The target is a BON domain-containing protein from Planctomycetia, or possibly one domain of it: MKSTSSHQLTTLSRKASMKADSRNEITRAAREVLSASSVRELRFLRVDGNTSHLELTGRVGSYYHKQLAQETIRQVARGMQMVNRVQVTA

The starting binder is a 117-residue nanobody: QVQLVESGGGLVQAGDSLRLSCAASGRTSDVVLMGWFRQAPGKERERVASILTITGSTDYADSVKGRFTISRDNAKRTLYLQMNTLKPEDTAVYYCAALDFSARWYWGQGTQVTVSS

In silico complex, binder last:
Amino acid sequence: MKSTSSHQLTTLSRKASMKADSRNEITRAAREVLSASSVRELRFLRVDGNTSHLELTGRVGSYYHKQLAQETIRQVARGMQMVNRVQVTA
Amino acid sequence: QVQLVESGGGLVQAGDSLRLSCAASGRTSDVVLMGWFRQAPGKERERVASILTITGSTDYADSVKGRFTISRDNAKRTLYLQMNTLKPEDTAVYYCAALDFSARWYWGQGTQVTVSS
Repeated sequence: MKSTSSHQLTTLSRKASMKADSRNEITRAAREVLSASSVRELRFLRVDGNTSHLELTGRVGSYYHKQLAQETIRQVARGMQMVNRVQVTA
Repeated sequence: QVQLVESGGGLVQAGDSLRLSCAASGRTSDVVLMGWFRQAPGKERERVASILTITGSTDYADSVKGRFTISRDNAKRTLYLQMNTLKPEDTAVYYCAALDFSARWYWGQGTQVTVSS
């Protein structure tokens, strides 16, 4: 017996897929905004996304640049949690 | 809120070109990305092309690279998809989409593109 719940499950699966796509696109936007930055130290930082947050990694020469990287990403990712694991290596 | 209205779909023959338009209104300044998605019967919705509003960087599905071009006008409130060298496999409902800073998607109603051989 075919039921209408199979159509609802398909719809819910599509919504979950679109949610994953949005995280991927926000992650890509974060990578692009860093790579396009006029601040050299930001251009080589990495951004990775998972189900719960964006993770920022790499190395910079100051805590100022570590904070600047985080604020730069917020331009495109206001609604996402962010973990800043950038290392400061003077 | 962002509202999106597609137009320009229709029935064409293989090898033809077609240009889709998407008029955007509302809080468009909050939009990080705009794009075109398509859905053929019985298939999942797939990304066709997208453009980042901050950098202008574009991205295309492999199946349309070299044939389709996404663009925005100077006012950045109309999104276009130029579709050249259309194939029967391009037959689908095409949706304009926008992604805002909070990772929320907004969708148009869709426009049908049918490519006959």

The site covers a helical stretch of the target from R14 to A36, along with Q75 to G79, where a helix gives way to a loop. Residues are numbered sequentially along each chain, not by an antibody scheme. Every structure and every change in binding here is computed rather than measured.

Binder L99, in CDR3, rests against target S22 and I26. Binder F101 lies on target V76 and R78, and its backbone hydrogen-bonds to that of R78 and G79. Is the L99->F, F101->I variant predicted to be a stronger or weaker binder than the starting sequence?

Result: Weaker. The variant cannot be placed reliably on the target, so there are no contacts to tell us which mutation is responsible. The starting design remains the parent sequence, the one we build on.

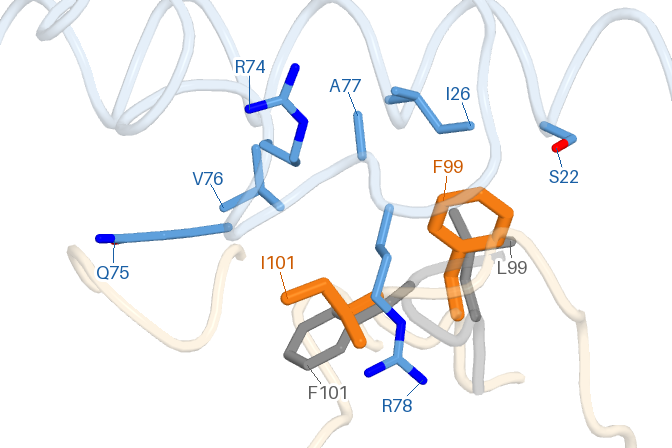
L99->F and F101->I are shown near target S22, I26, V76 and R78, with old side chains gray, new ones orange and target residues blue. Only one of the repeated predictions is pictured each time, with dashes for its possible hydrogen bonds; only those that persist from model to model count as bonds in the text.

Binder V32, in CDR1, shares target V76 with binder F101. Is the V32->L, F101->Q variant a predicted improvement over the parent sequence for binding the target?

Result: No, it's a step backward, with no dependable binding geometry. A longer leucine might crowd target V76, or a polar glutamine might suit it poorly.

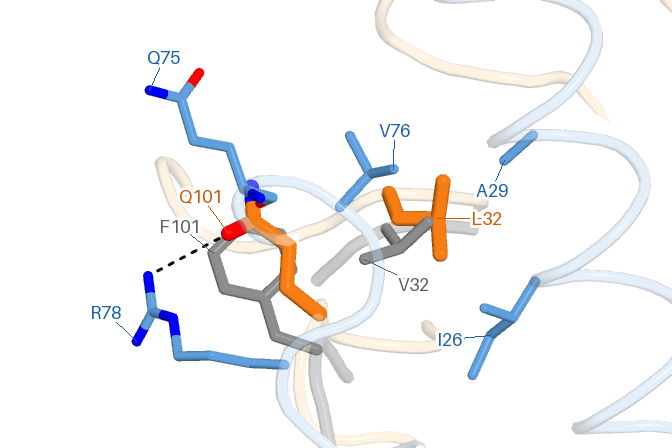
V32->L and F101->Q appear with target I26, A29, V76 and R78.

Binder S50, in CDR2, hydrogen-bonds to target R28. In which direction would you predict S50->N shifts affinity?

Result: Downward; predicted affinity drops. The placement of the binder becomes uncertain. Asparagine can also form hydrogen bonds, so its extra size or different geometry may be the difficulty.

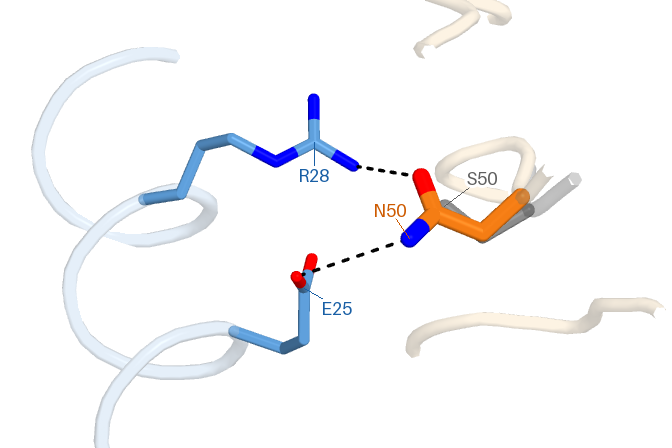
S50->N is shown beside target E25 and R28.

Binder L52, also in CDR2, lies across target R28, A29 and E32. Should we expect the L52->N variant to bind more strongly or more weakly than the parent sequence?

Result: More weakly, by prediction, and no clear arrangement emerges. Leucine probably covers target A29 and the carbon stems of its charged neighbours, a surface less suited to a polar amide.

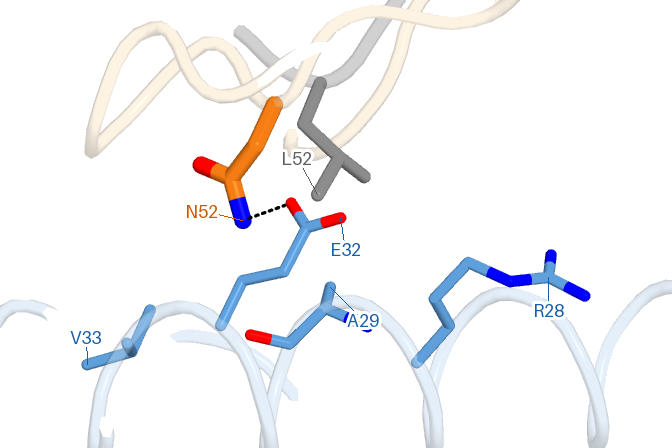
L52->N is shown with target R28, A29, E32 and V33.

Binder S102, in CDR3, only grazes target G79. Does the S102->F variant improve on the parent sequence in predicted binding?

Result: Yes, an improvement. The new ring settles against target R78. Arginine offers a long stem and a flat charged end, both good partners for an aromatic ring, which plausibly explains the gain. S102->F joins the parent sequence.

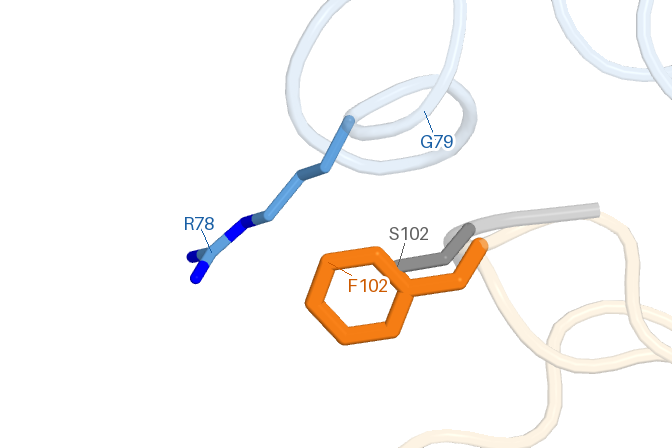
S102->F appears next to target R78 and G79.

Binder F101 still lies against target V76 and R78, while binder W105, also in CDR3, now touches target M18, S22 and E25. Which way do F101->L and W105->Y together shift predicted affinity?

Result: Upward; computed affinity rises. Binder L101 keeps the same packing partners and the backbone bonds to target R78 and G79, so these need no ring. Binder Y105 stays on target M18 and S22 and adds a hydrogen bond to D21, while binder F102 gains contact with target G79. The new bond may help, but neither mutation is tested alone. Both are carried forward.

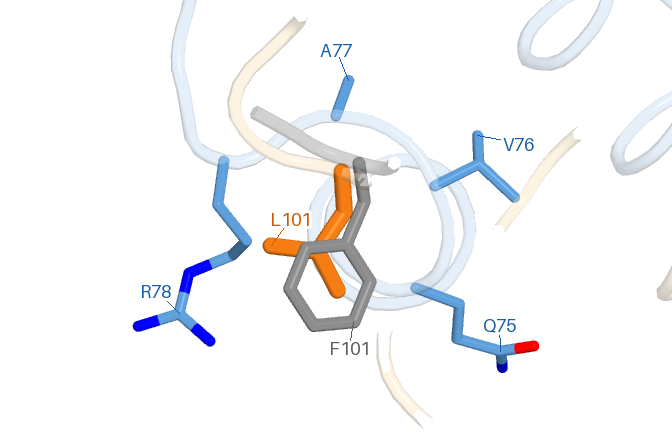
F101->L is shown with target Q75, V76, A77 and R78.

In CDR2, binder T55 leans on target E32, and binder S57 hydrogen-bonds to the same glutamate. Is the T55->R, S57->D variant modelled as a stronger or weaker binder than the parent sequence?

Result: Much weaker, with no trustworthy position on the target. Aspartate may be repelled by target E32, and arginine, despite its complementary charge, may be too long to fit. Either or both could account for the loss.

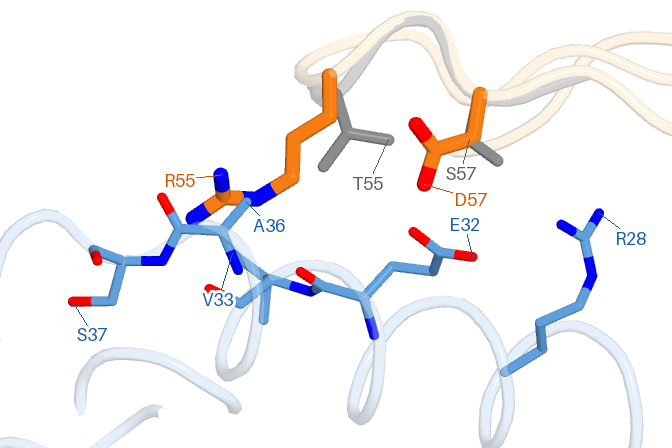
The T55->R, S57->D variant is laid onto the parent's pose near target R28, E32, V33 and A36.

Return to binder V32 and its contact with target V76. Is the V32->F variant a predicted improvement over the parent sequence?

Result: No, it's a large step backward, and the complex is no longer well defined. This single mutation suggests there is little room for bulk here, which also fits the earlier variant containing V32->L.

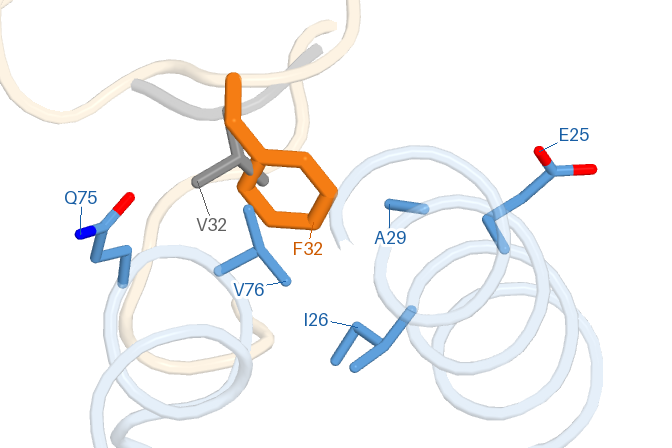
V32->F is shown among target E25, I26, A29, Q75 and V76.

Binder L33, in CDR1, sits against target E25, and binder F102 covers target R78 and G79. In which direction do L33->F and F102->L move predicted affinity?

Result: Downward; modelled affinity drops sharply, and no reliable contacts can be read. A large nonpolar ring may be unwelcome beside target E25, and removing the ring from target R78 may undo the earlier gain. The two effects cannot be separated.

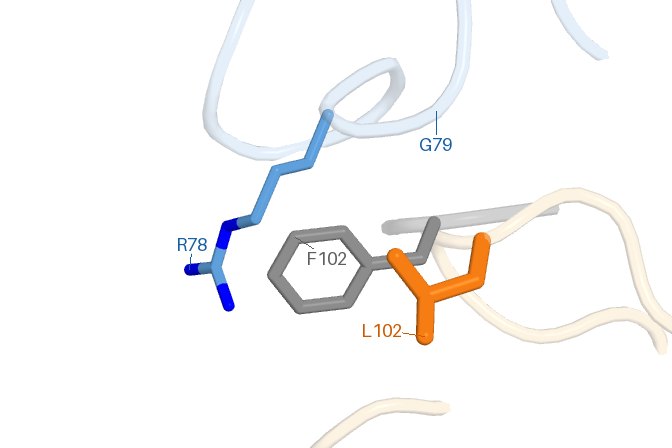
F102->L appears beside target R78 and G79.

Consider binder S50 again, with its hydrogen bond to target R28. Is the S50->G variant expected to be a stronger or weaker binder than the parent sequence?

Result: Much weaker. Glycine makes no consistent contact, the binder shifts, and binder S57 loses its hydrogen bond to target E32. Taken with S50->N, this suggests that a small hydroxyl side chain helps hold CDR2 in position.

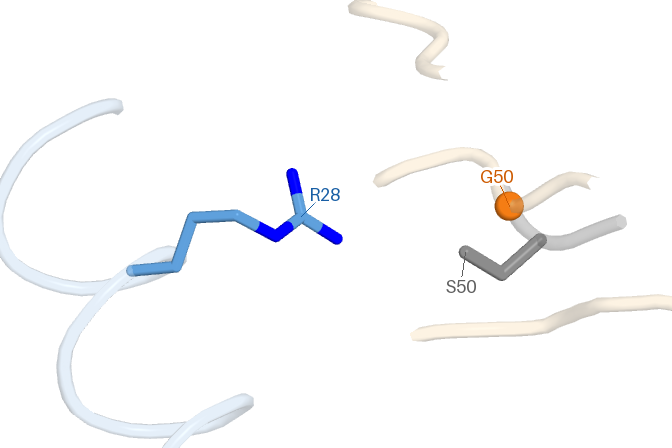
S50->G is shown with target R28.

In CDR3, binder D100 just brushes target I26, and binder A103 lightly touches target S22 and I26. Does the D100->Y, A103->Y variant improve predicted binding over the parent sequence?

Result: No, it's a long step backward. The binder moves, and both tyrosines form backbone hydrogen bonds with target Q67. Binder Y103 also lies against target Q67 and Q70 and hydrogen-bonds to Q70. Meanwhile binder S57 lets go of target E32, and binder L101 loses its packing and backbone bond with target R78. The new contacts apparently do not repay those lost.

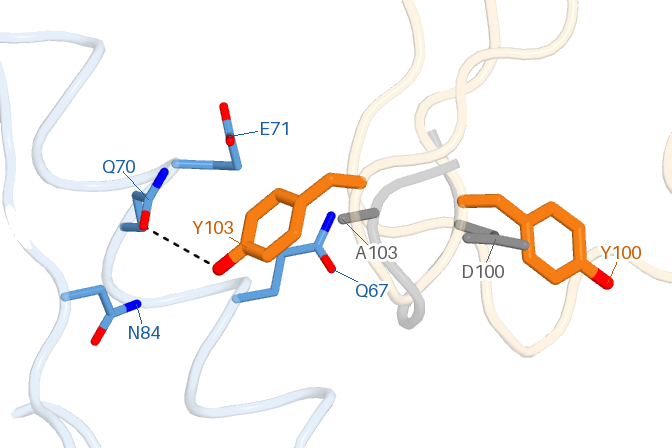
D100->Y and A103->Y appear near target Q67, Q70, E71 and N84, with the old binder laid onto the new pose.

Binder T55 rests on target E32. Which way would you predict affinity moves with T55->S, which removes only a methyl group?

Result: Downward; predicted affinity falls. Serine scarcely reaches target E32, suggesting that the methyl supplies useful packing. The salt bridge from binder framework residue R47 to target E25 also disappears.

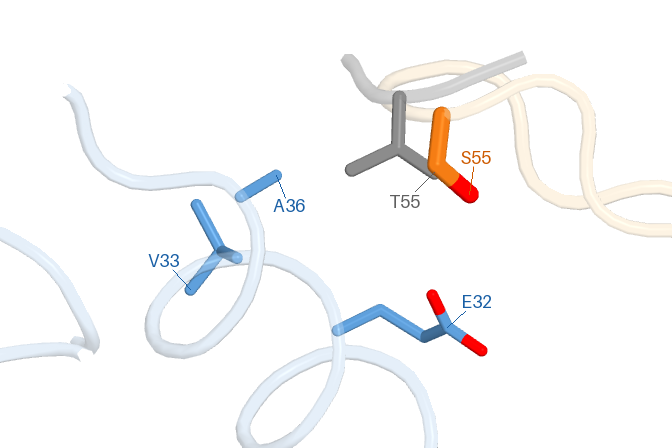
T55->S is shown beside target E32, V33 and A36.

Binder D100 has only its glancing contact with target I26. Is the D100->T variant predicted to be a stronger or weaker binder than the parent sequence?

Result: Weaker. Threonine touches target I26 just as lightly, so the contacts do not explain the loss.

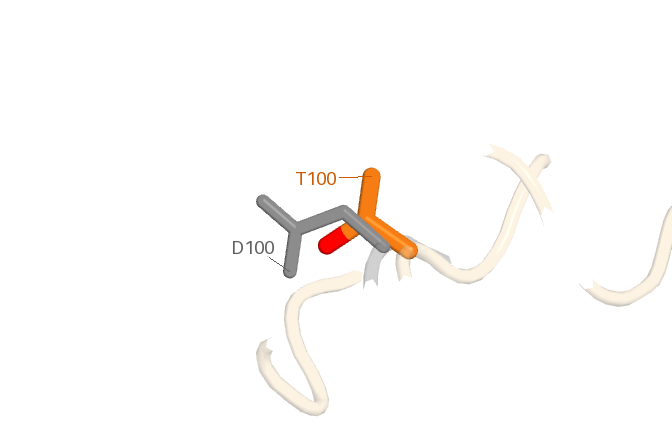
D100->T is shown with no target residue close enough to draw.

Binder L52 spans target R28, A29 and E32. Is the L52->I variant an improvement over the parent sequence in computed binding?

Result: No, it's about on par. Isoleucine meets the same target residues. Set beside L52->N, this suggests that nonpolar character matters more here than where the side chain branches. The parent sequence keeps its leucine.

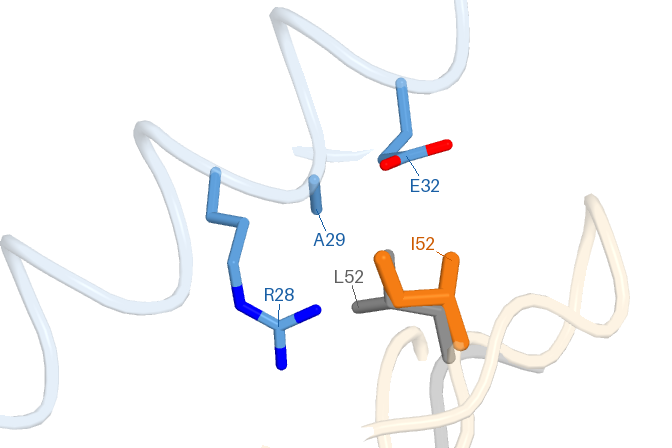
L52->I appears with target R28, A29 and E32.

Binder L33 lies against target E25. In which direction does L33->S shift predicted affinity?

Result: Upward; computed affinity rises greatly. Serine stays in contact with target E25 and now hydrogen-bonds to it. Binder S50 gains a hydrogen bond to that glutamate too, binder S57 gains one to target R28, and binder framework residue F37 comes to rest on target D21. Replacing leucine with a small hydroxyl side chain probably gives the carboxylate a polar partner and lets the surfaces draw closer. L33->S joins the parent sequence.

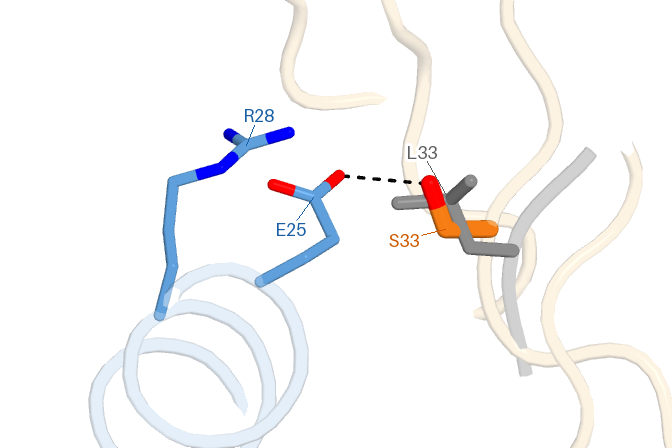
L33->S is shown next to target E25 and R28.

Binder S50 now hydrogen-bonds to target E25 and R28. Is the S50->D variant expected to be a stronger or weaker binder than the parent sequence?

Result: Much weaker, and the binder finds no convincing placement. Aspartate could pair with target R28, but it is probably repelled by target E25 and, when charged, cannot donate a hydrogen bond as serine does.

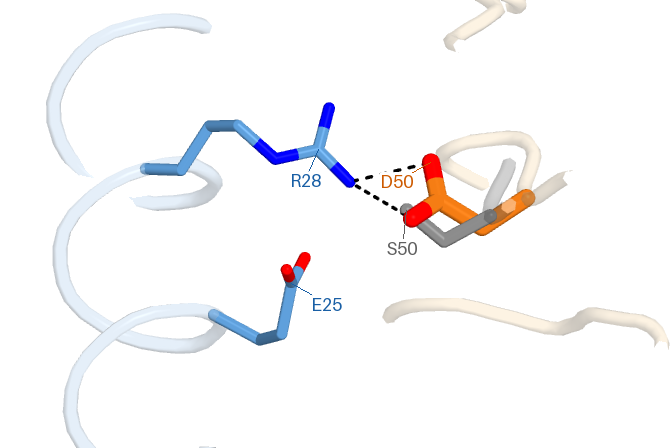
S50->D appears with target E25 and R28.

The best design overall carries L33->S, F101->L, S102->F and W105->Y. Its interface is modelled with confidence, and it is predicted to bind far better than the starting nanobody.

Its sequence is: QVQLVESGGGLVQAGDSLRLSCAASGRTSDVVSMGWFRQAPGKERERVASILTITGSTDYADSVKGRFTISRDNAKRTLYLQMNTLKPEDTAVYYCAALDLFARYYWGQGTQVTVSS

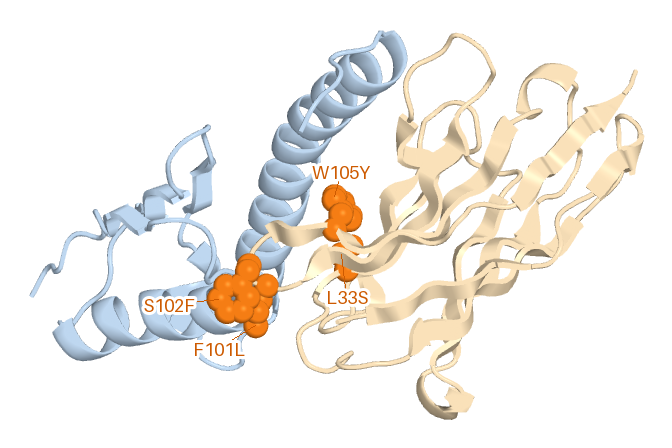
The whole final complex is shown with the target pale blue, the binder pale orange and the side chains that differ from the start as orange spheres.

What, then, does this target want? Along the charged face formed by target E25, R28 and E32, the predictions favor small hydroxyl side chains, namely binder S33, S50 and S57. Beside them they favor leucine or isoleucine at binder position 52, over target A29, and threonine at binder position 55. The binder's framework takes part as well: R47 forms salt bridges with target D21 and E25, while binder F37 and W107 cover target M18.

Around target V76 and R78, the favored side chains are nonpolar: binder V32 and I54, binder L101 with its backbone bonded to the target loop, and an aromatic ring at binder position 102. Back on the helix, binder L99 covers target S22, E25 and I26, and binder Y105 reaches target D21, although the binder's L101 and Y105 are supported only as a pair.

The predictions argue against bulk at binder position 32, a polar amide at 52, trimming T55, or replacing S50 or D100. Acidic side chains facing the target's glutamates also look unfavorable, as do new contacts made at the expense of those with target E32 and R78.